The target was the ribosome-associated translation inhibitor RaiA from a Lentisphaerota bacterium.

Target sequence: MQIEVTARHVSVNAELQARAQAKAEALLKEFPKIEHIHIVLDRERSMYVVEYAVQHKRVPIINGSDTNENMITASDNAYNKVWSQLRKHYDKLYGFHRERSTIREPNA

Starting nanobody (VHH), numbered sequentially along the chain: EVQLVESGGGLVQAGGSLRLSCAASGSLASIEIAGWYRQAPGKQRVVVASINSKGSTVYSNSVKGRFTISRDNAKNTVYLQMNSLKPEDTAVYYCWLEDASDNDYWGQGTQVTVSS

Structure prediction before any mutation:
Amino acid sequence: MQIEVTARHVSVNAELQARAQAKAEALLKEFPKIEHIHIVLDRERSMYVVEYAVQHKRVPIINGSDTNENMITASDNAYNKVWSQLRKHYDKLYGFHRERSTIREPNA
Amino acid sequence: EVQLVESGGGLVQAGGSLRLSCAASGSLASIEIAGWYRQAPGKQRVVVASINSKGSTVYSNSVKGRFTISRDNAKNTVYLQMNSLKPEDTAVYYCWLEDASDNDYWGQGTQVTVSS
């Protein structure tokens, strides 16, 4: 199990690193059998670029990226793109076996 | 003790076709999910195609429309039909099976070389 965060043309502070790590850990928890997650944090001129690359045992490698003037927004958008692709492929291969057996706790 | 026997690899000209087979030798309860990976020189291993016990399939974008994964449940065998082969398809192809008890089984890999 590996999580890798790479910074290019940006300074990565402890908070940004921790946020990226937490996003990767959330993916691992939701989608068993992920083998590697690589997050690239980059800057091109005045814009931030965030890219996720996810390697899963049963699903073709999934990439998602976004460009935004705000790094947090770029990161969240890239995450959502990868999450959506993972959900689609995962449900196609595993069906709803796990979903039907899971009891969701209410948020209150 | 279960072994996966891969066959069908080899050398082929661009535009040609190959059919890979992956058969389990030994006892298996059933194949729940099966797939093919490939690893080109200097690259990481990636999933090419996967198929579940109900016949649902997932393909990488680079092979969609050219490769077809299928399975014969009675024989515990998984196939990968590779058409319109390109030099970039050159790699070692590995099959993988997950049985009903969540056990993983791996093939030794078979070389596919596509020449122009």

All structures and binding effects described here were predicted by computation rather than measured.

The first step introduced W96→K/E98→K/D102→E into the binder's CDR3. W96 had rested against target R58, E98 had formed salt bridges with target K33 and R58, and D102 had paired with K33. With these mutations, predicted binding was weakened, and the starting sequence remained the working design. The variant had no reliable placement on the target. Two new lysines facing a basic patch plausibly caused repulsion, although neither was tested alone.

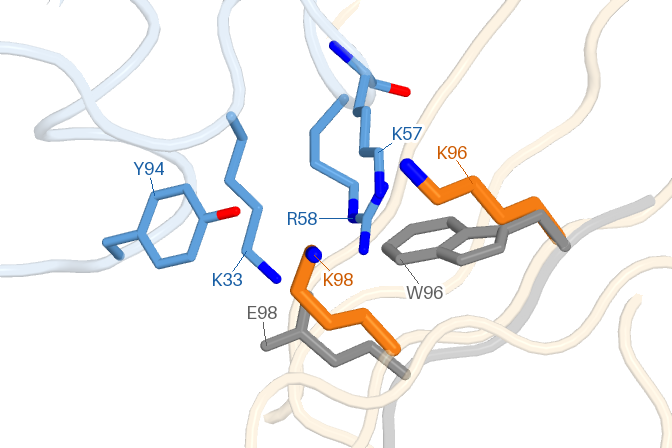
E98→K and W96→K laid onto the earlier pose near target K33, K57, R58 and Y94, with old side chains in gray, new ones in orange and target residues in blue. Here and below, any dashes link polar atoms that lie close in one sampled model; the text follows the consensus of the predictions, so the two can differ.

The next step was V58→M/D104→Y. Binder V58, in CDR2, had nestled among target P60, H89, K92 and L93, while D104, in CDR3, had formed salt bridges with target K57 and R58. The variant was predicted to bind worse and was dropped. Its binding geometry was uncertain, but tyrosine removed a complementary charge, and the longer methionine may have fitted poorly in the space that valine occupied.

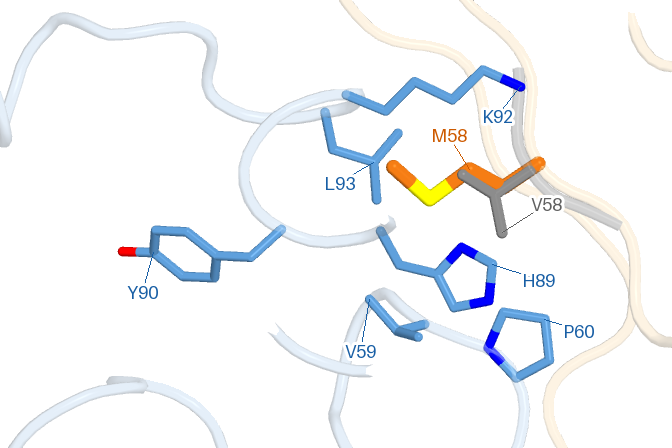
V58→M laid onto the earlier pose, among target P60, H89, K92 and L93.

In L97→Y/D104→E, a CDR3 leucine with no consistent target contact was changed along with the aspartate that paired with target K57 and R58. The mutations made the binder stickier in the model and were carried forward. E104 kept both salt bridges and also lay against both partners, perhaps helped by its extra methylene group. Y97 found no lasting contact, and binder Y37 lost its hydrogen bond to the backbone of target K57. The gain could not be assigned to either mutation alone.

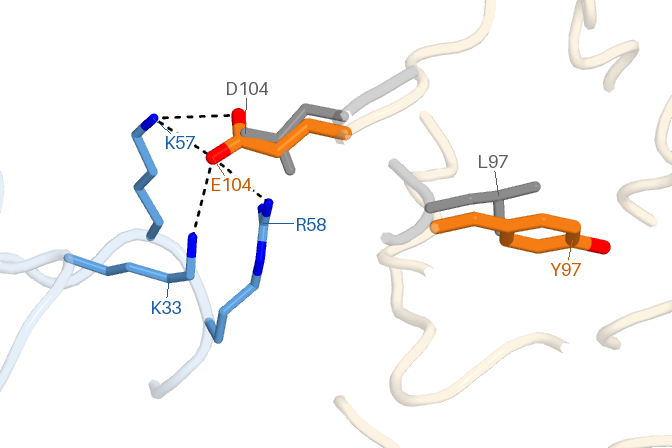
D104→E and L97→Y, with target K33, K57 and R58.

I33→L/W96→S/E98→D followed. In CDR1, I33 had contacted target L93 and Y94. In CDR3, W96 had leaned on target R58, and E98 had paired with target K33 and R58 while hydrogen-bonding to Y94. Of the working design and the variant, the better predicted binder was the variant, which took its place.

L33 kept the hydrophobic contacts, D98 paired with target K57 and R58, and S96 hydrogen-bonded to R58 through both backbone and side chain. Binder Y37 regained its bond to K57 and added a hydrogen bond and packing with R58. Removing the bulky tryptophan may have allowed this polar network to form around the arginine. The gains apparently outweighed the losses, which included a salt bridge from binder R45 to target E35 and a hydrogen bond from binder S56 to target K92.

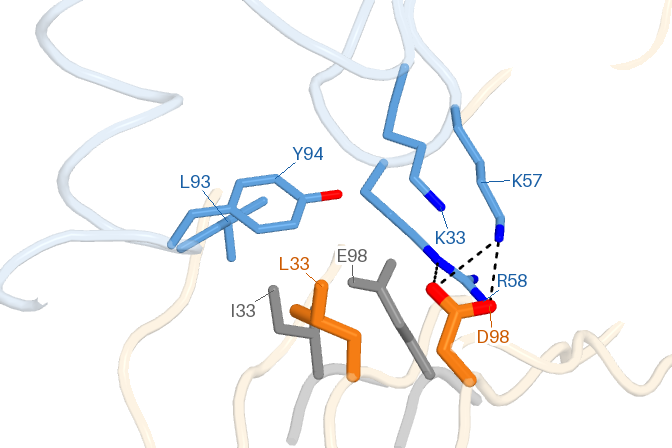
E98→D and I33→L, with target K33, K57, R58, L93 and Y94.

The single mutation T57→A shortened a CDR2 residue whose backbone had hydrogen-bonded to target K92. When it was introduced, computed binding improved, and the alanine was retained. A57 only grazed K92, but neighboring binder S56 recovered its hydrogen bond to that residue's backbone. The loop may have settled differently, though this exchange of bonds did not clearly explain the improvement.

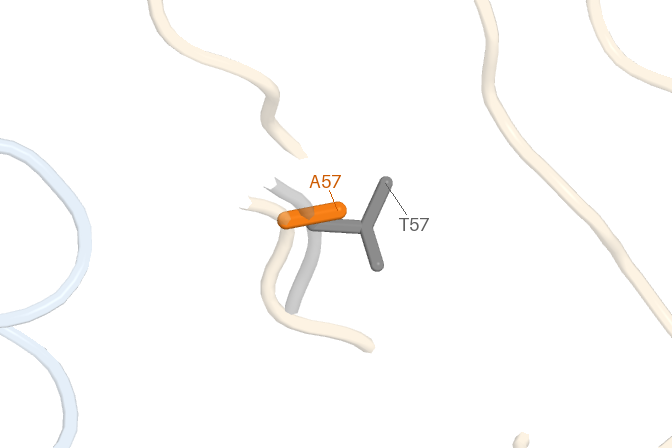
T57→A, with no target residue close enough to be drawn.

The step S56→I/V58→Q/Y97→K altered that serine, the valine seated among target P60, H89, K92 and L93, and a tyrosine in marginal contact with target R58. The variant was expected to bind far worse, and no dependable complex emerged. Isoleucine lacks serine's hydroxyl, and glutamine put a polar amide at a largely nonpolar contact, so either could have contributed, as could the added positive charge.

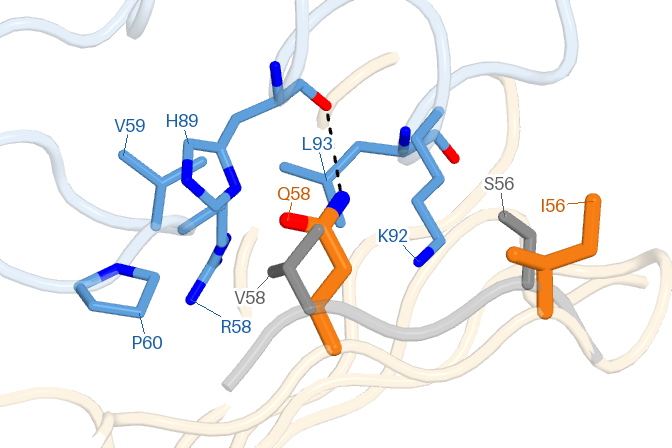
V58→Q and S56→I, with target P60, H89, K92 and L93.

A57→T/S96→W/Y97→L restored three starting residues. A57 and Y97 had lightly touched target K92 and R58, respectively, and S96 had hydrogen-bonded to R58. The reversions rendered the modelled binder much less sticky and were discarded. W96 lay against R58 without serine's hydrogen bonds, and neither T57 nor L97 held a steady contact. Binder D98 lost its salt bridge to target K57, although E104 gained one to R58. This was consistent with a benefit from serine at position 96, without isolating it.

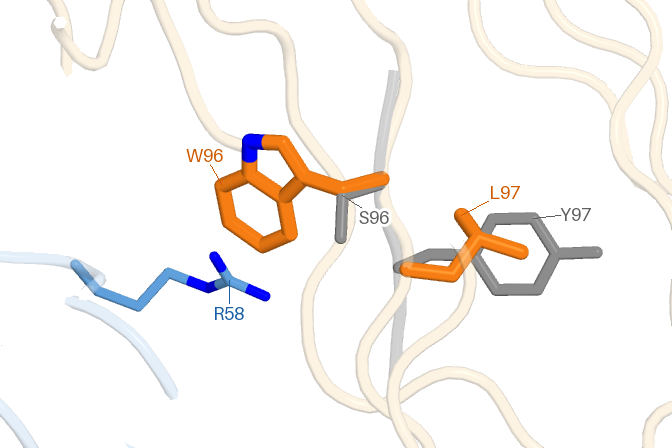
S96→W and Y97→L beside target R58, with the old binder laid onto the new pose.

Three adjacent CDR2 residues changed in S56→D/A57→V/V58→I. S56 had bonded to the backbone of target K92, A57 had brushed the same residue, and V58 had contacted it along with target P60, H89 and L93. Between the two designs, the prediction strongly favored the working design. D56 rested on K92 and V57 made a backbone hydrogen bond to it, while I58 lost K92 but kept its other partners. Isoleucine may have been too bulky, but these modest contact changes did not account for so large a decline.

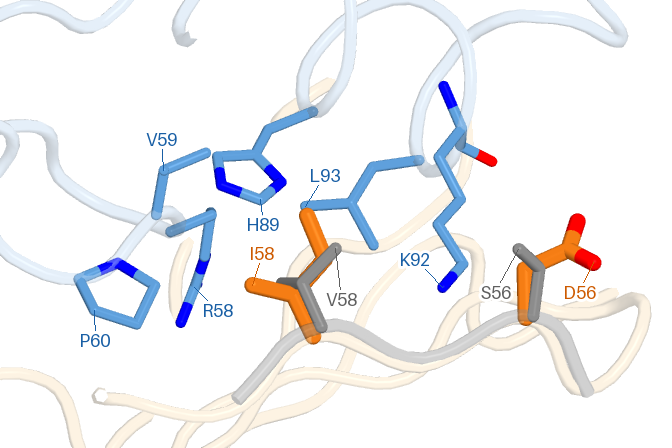
V58→I and S56→D, with target P60, H89, K92 and L93.

E104→L replaced the CDR3 glutamate that lay along target K57 and formed a salt bridge with it. With this mutation in the working design, predicted binding was greatly weakened. The variant could not be positioned with confidence. Leucine could in principle pack against a lysine's hydrocarbon stem but cannot pair with its charge, which suggested that the acidic group was the important feature here.

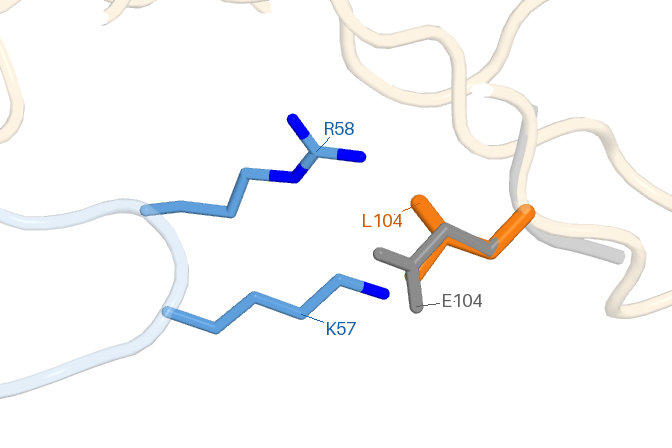
E104→L laid onto the earlier pose, beside target K57 and R58.

The step V58→L added one carbon to the binder side chain lying between target loop residue P60 and helix residues H89, K92 and L93. The variant probably bound worse, according to the model, and was not kept. L58 retained all of these partners and also reached target V59. A wider set of contacts was therefore no advantage, and the site appeared to prefer valine's compact shape.

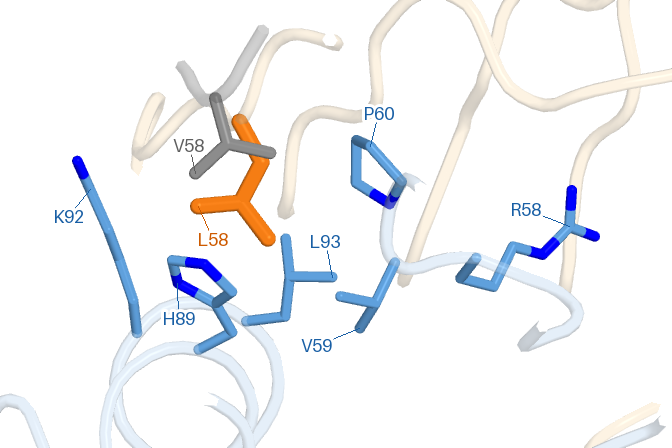
V58→L, with target V59, P60, H89, K92 and L93.

N52→Y/D102→R changed a CDR2 asparagine that hydrogen-bonded to the backbone of target K92 and L93, and a CDR3 aspartate that paired with target K33. Together they left the binder far less sticky in the prediction, with no well-defined bound arrangement. Loss of the small amide and placement of a positive charge near K33 were both plausible causes.

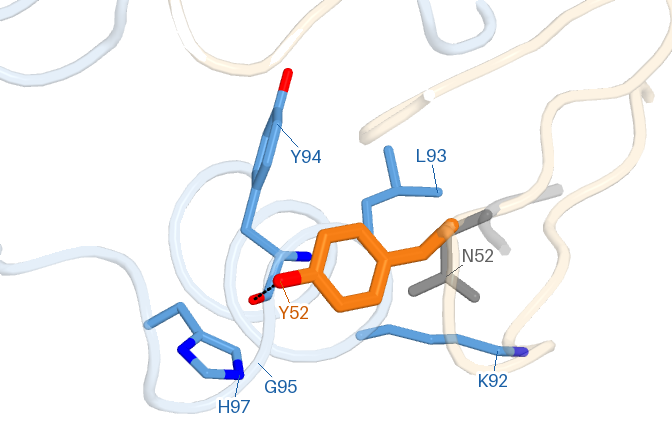
N52→Y, with target K92, L93, Y94, G95 and H97.

Next came V58→I/Y97→L, at the valine packed between target P60 and the helix, and at the tyrosine that skimmed target R58. Of the two designs, the working design was by far the better predicted binder. I58 kept valine's partners and added target V59, while L97 remained peripheral, so the contacts offered little explanation. Each mutation had already appeared in a strongly disfavored combination, but their effects remained unseparated.

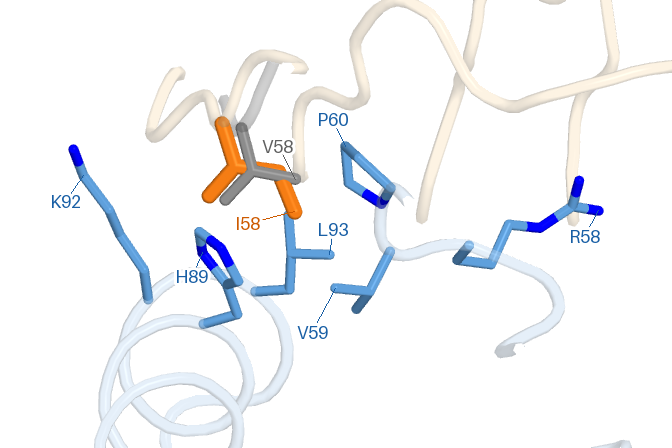
V58→I, with target V59, P60, H89, K92 and L93.

The step L33→F/S50→L enlarged two binder residues. L33 had contacted target L93 and Y94, and S50, in CDR2, had sat against target R58 and L93 while hydrogen-bonding to the R58 backbone. When both mutations were introduced, computed binding fell sharply. No trustworthy complex was obtained. The larger side chains may have crowded the area around L93, and leucine could not replace serine's hydroxyl.

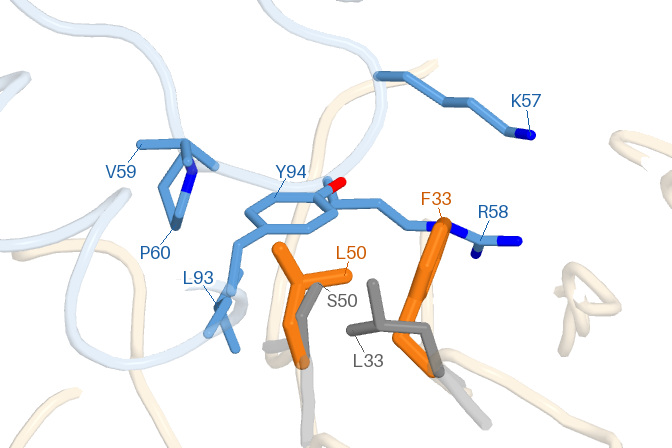
L33→F and S50→L laid onto the earlier pose, near target R58, L93 and Y94.

N52→F changed only the asparagine that bonded to the main chain of target K92 and L93. This variant was predicted to bind much worse, and its position on the target was unresolved. A phenyl ring cannot make the amide's hydrogen bonds and needs considerably more room, either of which could explain the result.

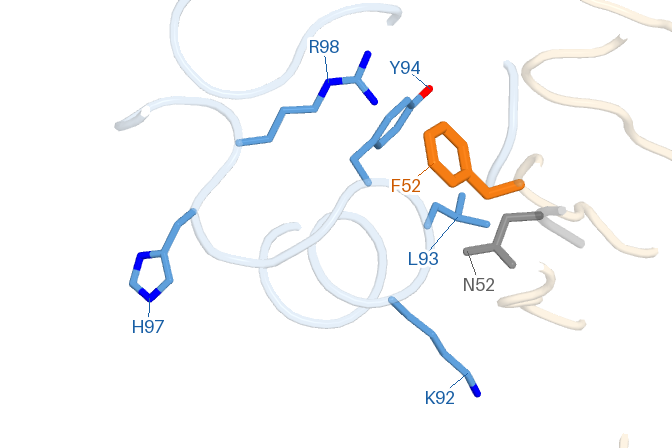
N52→F, with target K92, L93, Y94, H97 and R98.

G35→Q/I51→M involved two binder residues with only slight contacts, G35 in CDR1 with target R58 and I51 in CDR2 with target L93. The pair made the modelled binder far less sticky, and no convincing pose was found. Side chains at these positions often help shape the nanobody itself, so crowding or a disturbed fold was possible, but the contacts gave no direct evidence.

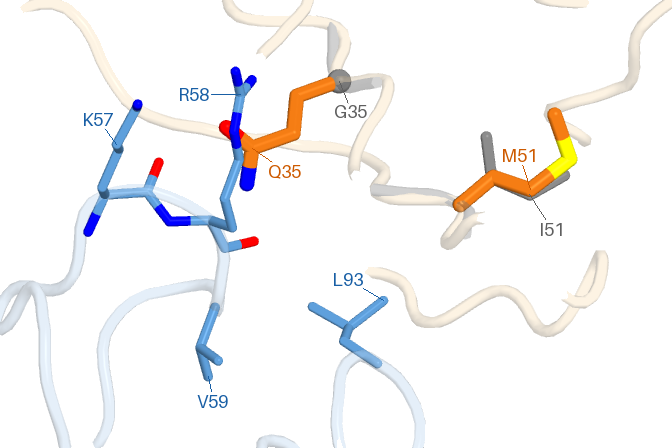
G35→Q and I51→M laid onto the earlier pose, near target K57, R58, V59 and L93.

With N52→M, a flexible side chain replaced the amide bonded to the backbone of target K92 and L93. The computed comparison favored the working design by a wide margin, and the variant had no settled binding mode. Methionine thus fared like the aromatic replacements, suggesting that the position needed a short hydrogen-bonding group and that flexibility was no substitute.

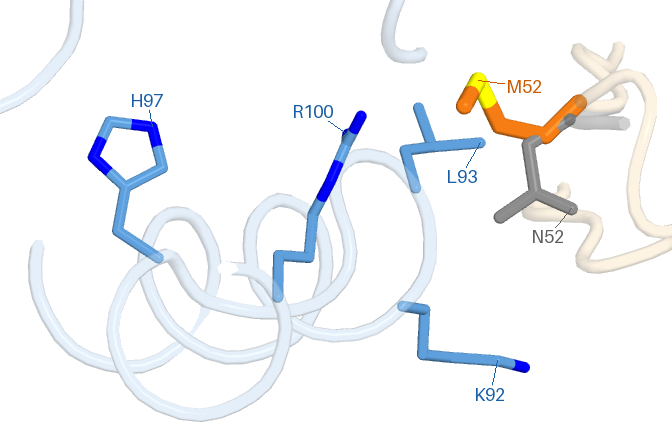
N52→M, with target K92, L93, H97 and R100.

The step V58→E/D98→Y/D102→W spanned CDR2 and CDR3. V58 had packed between target P60 and the helix, D98 had paired with target K57 and R58, and D102 with target K33. Once these mutations were introduced, predicted binding was much weaker, and the complex could not be modelled reliably. They placed a charge at a nonpolar contact and removed two acids from the basic patch, probably mismatching both regions.

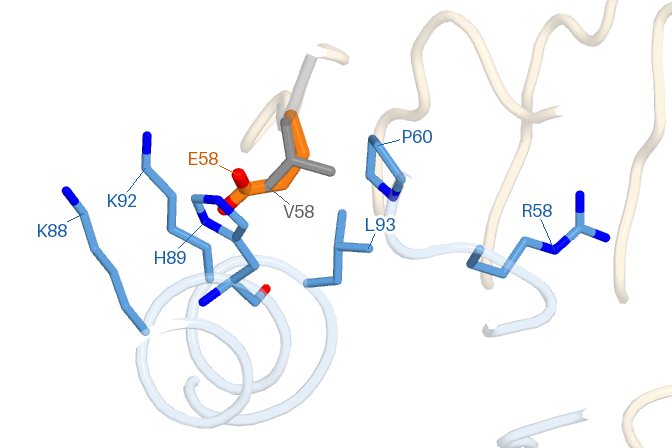
V58→E laid onto the earlier pose, near target P60, K88, H89, K92 and L93.

S56→D/D98→E changed the serine bonded to the backbone of target K92 and the aspartate paired with target K57 and R58. The variant was predicted to bind better and became the working design. D56 lay against K92, and E98 formed salt bridges with target K33 and R58. Binder S50 lost its packing with R58, and S96 lost its backbone hydrogen bond to it. An acid near K92 may have been electrostatically favorable even without a salt bridge, and glutamate's length probably let it reach K33, but neither mutation was tested alone.

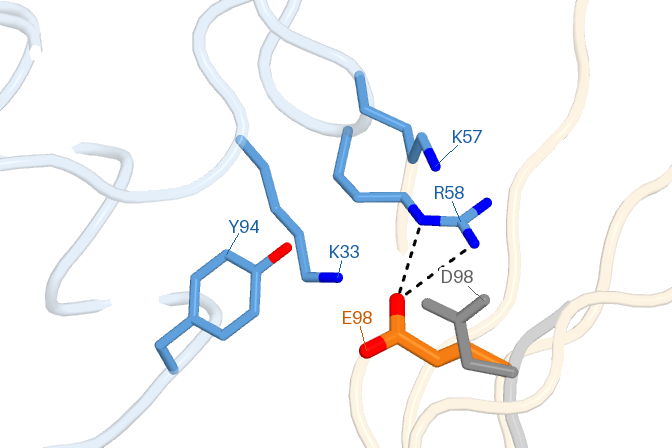
D98→E, with target K33, K57, R58 and Y94.

This was the best design overall, with a confidently modelled interface and far better predicted binding than the start. It carried I33→L/S56→D/T57→A/W96→S/L97→Y/D104→E, with position 98 back at its original glutamate.

Final sequence: EVQLVESGGGLVQAGGSLRLSCAASGSLASIELAGWYRQAPGKQRVVVASINSKGDAVYSNSVKGRFTISRDNAKNTVYLQMNSLKPEDTAVYYCSYEDASDNEYWGQGTQVTVSS

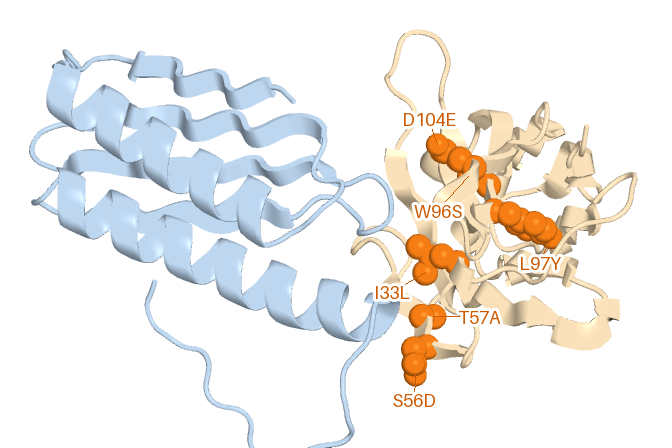
The final complex, with the target in pale blue, the binder in pale orange and side chains that differ from the start as orange spheres.

Overall, the predictions favored an acidic CDR3 facing target K33, K57 and R58, supplied by binder E98, D102 and E104. They also favored hydroxyl-bearing residues around target R58, where binder Y37, S50 and S96 formed hydrogen bonds. Every variant that replaced one of those acids with a neutral or basic residue fared worse, although only position 104 was tested alone.

Against target P60 and the helix bearing H89, K92, L93 and Y94, the predictions favored modest nonpolar side chains, namely binder L33 and V58, supported by framework V47. Binder N52 anchored the target backbone, and the best design placed D56 and A57 beside target K92. The changes to avoid, on these predictions, were hydrophobic replacements for N52, anything larger than valine at binder position 58, and loss of negative charge in CDR3. Added bulk at binder positions 33, 35, 50 and 96 was also disfavored, though only in combination with other mutations.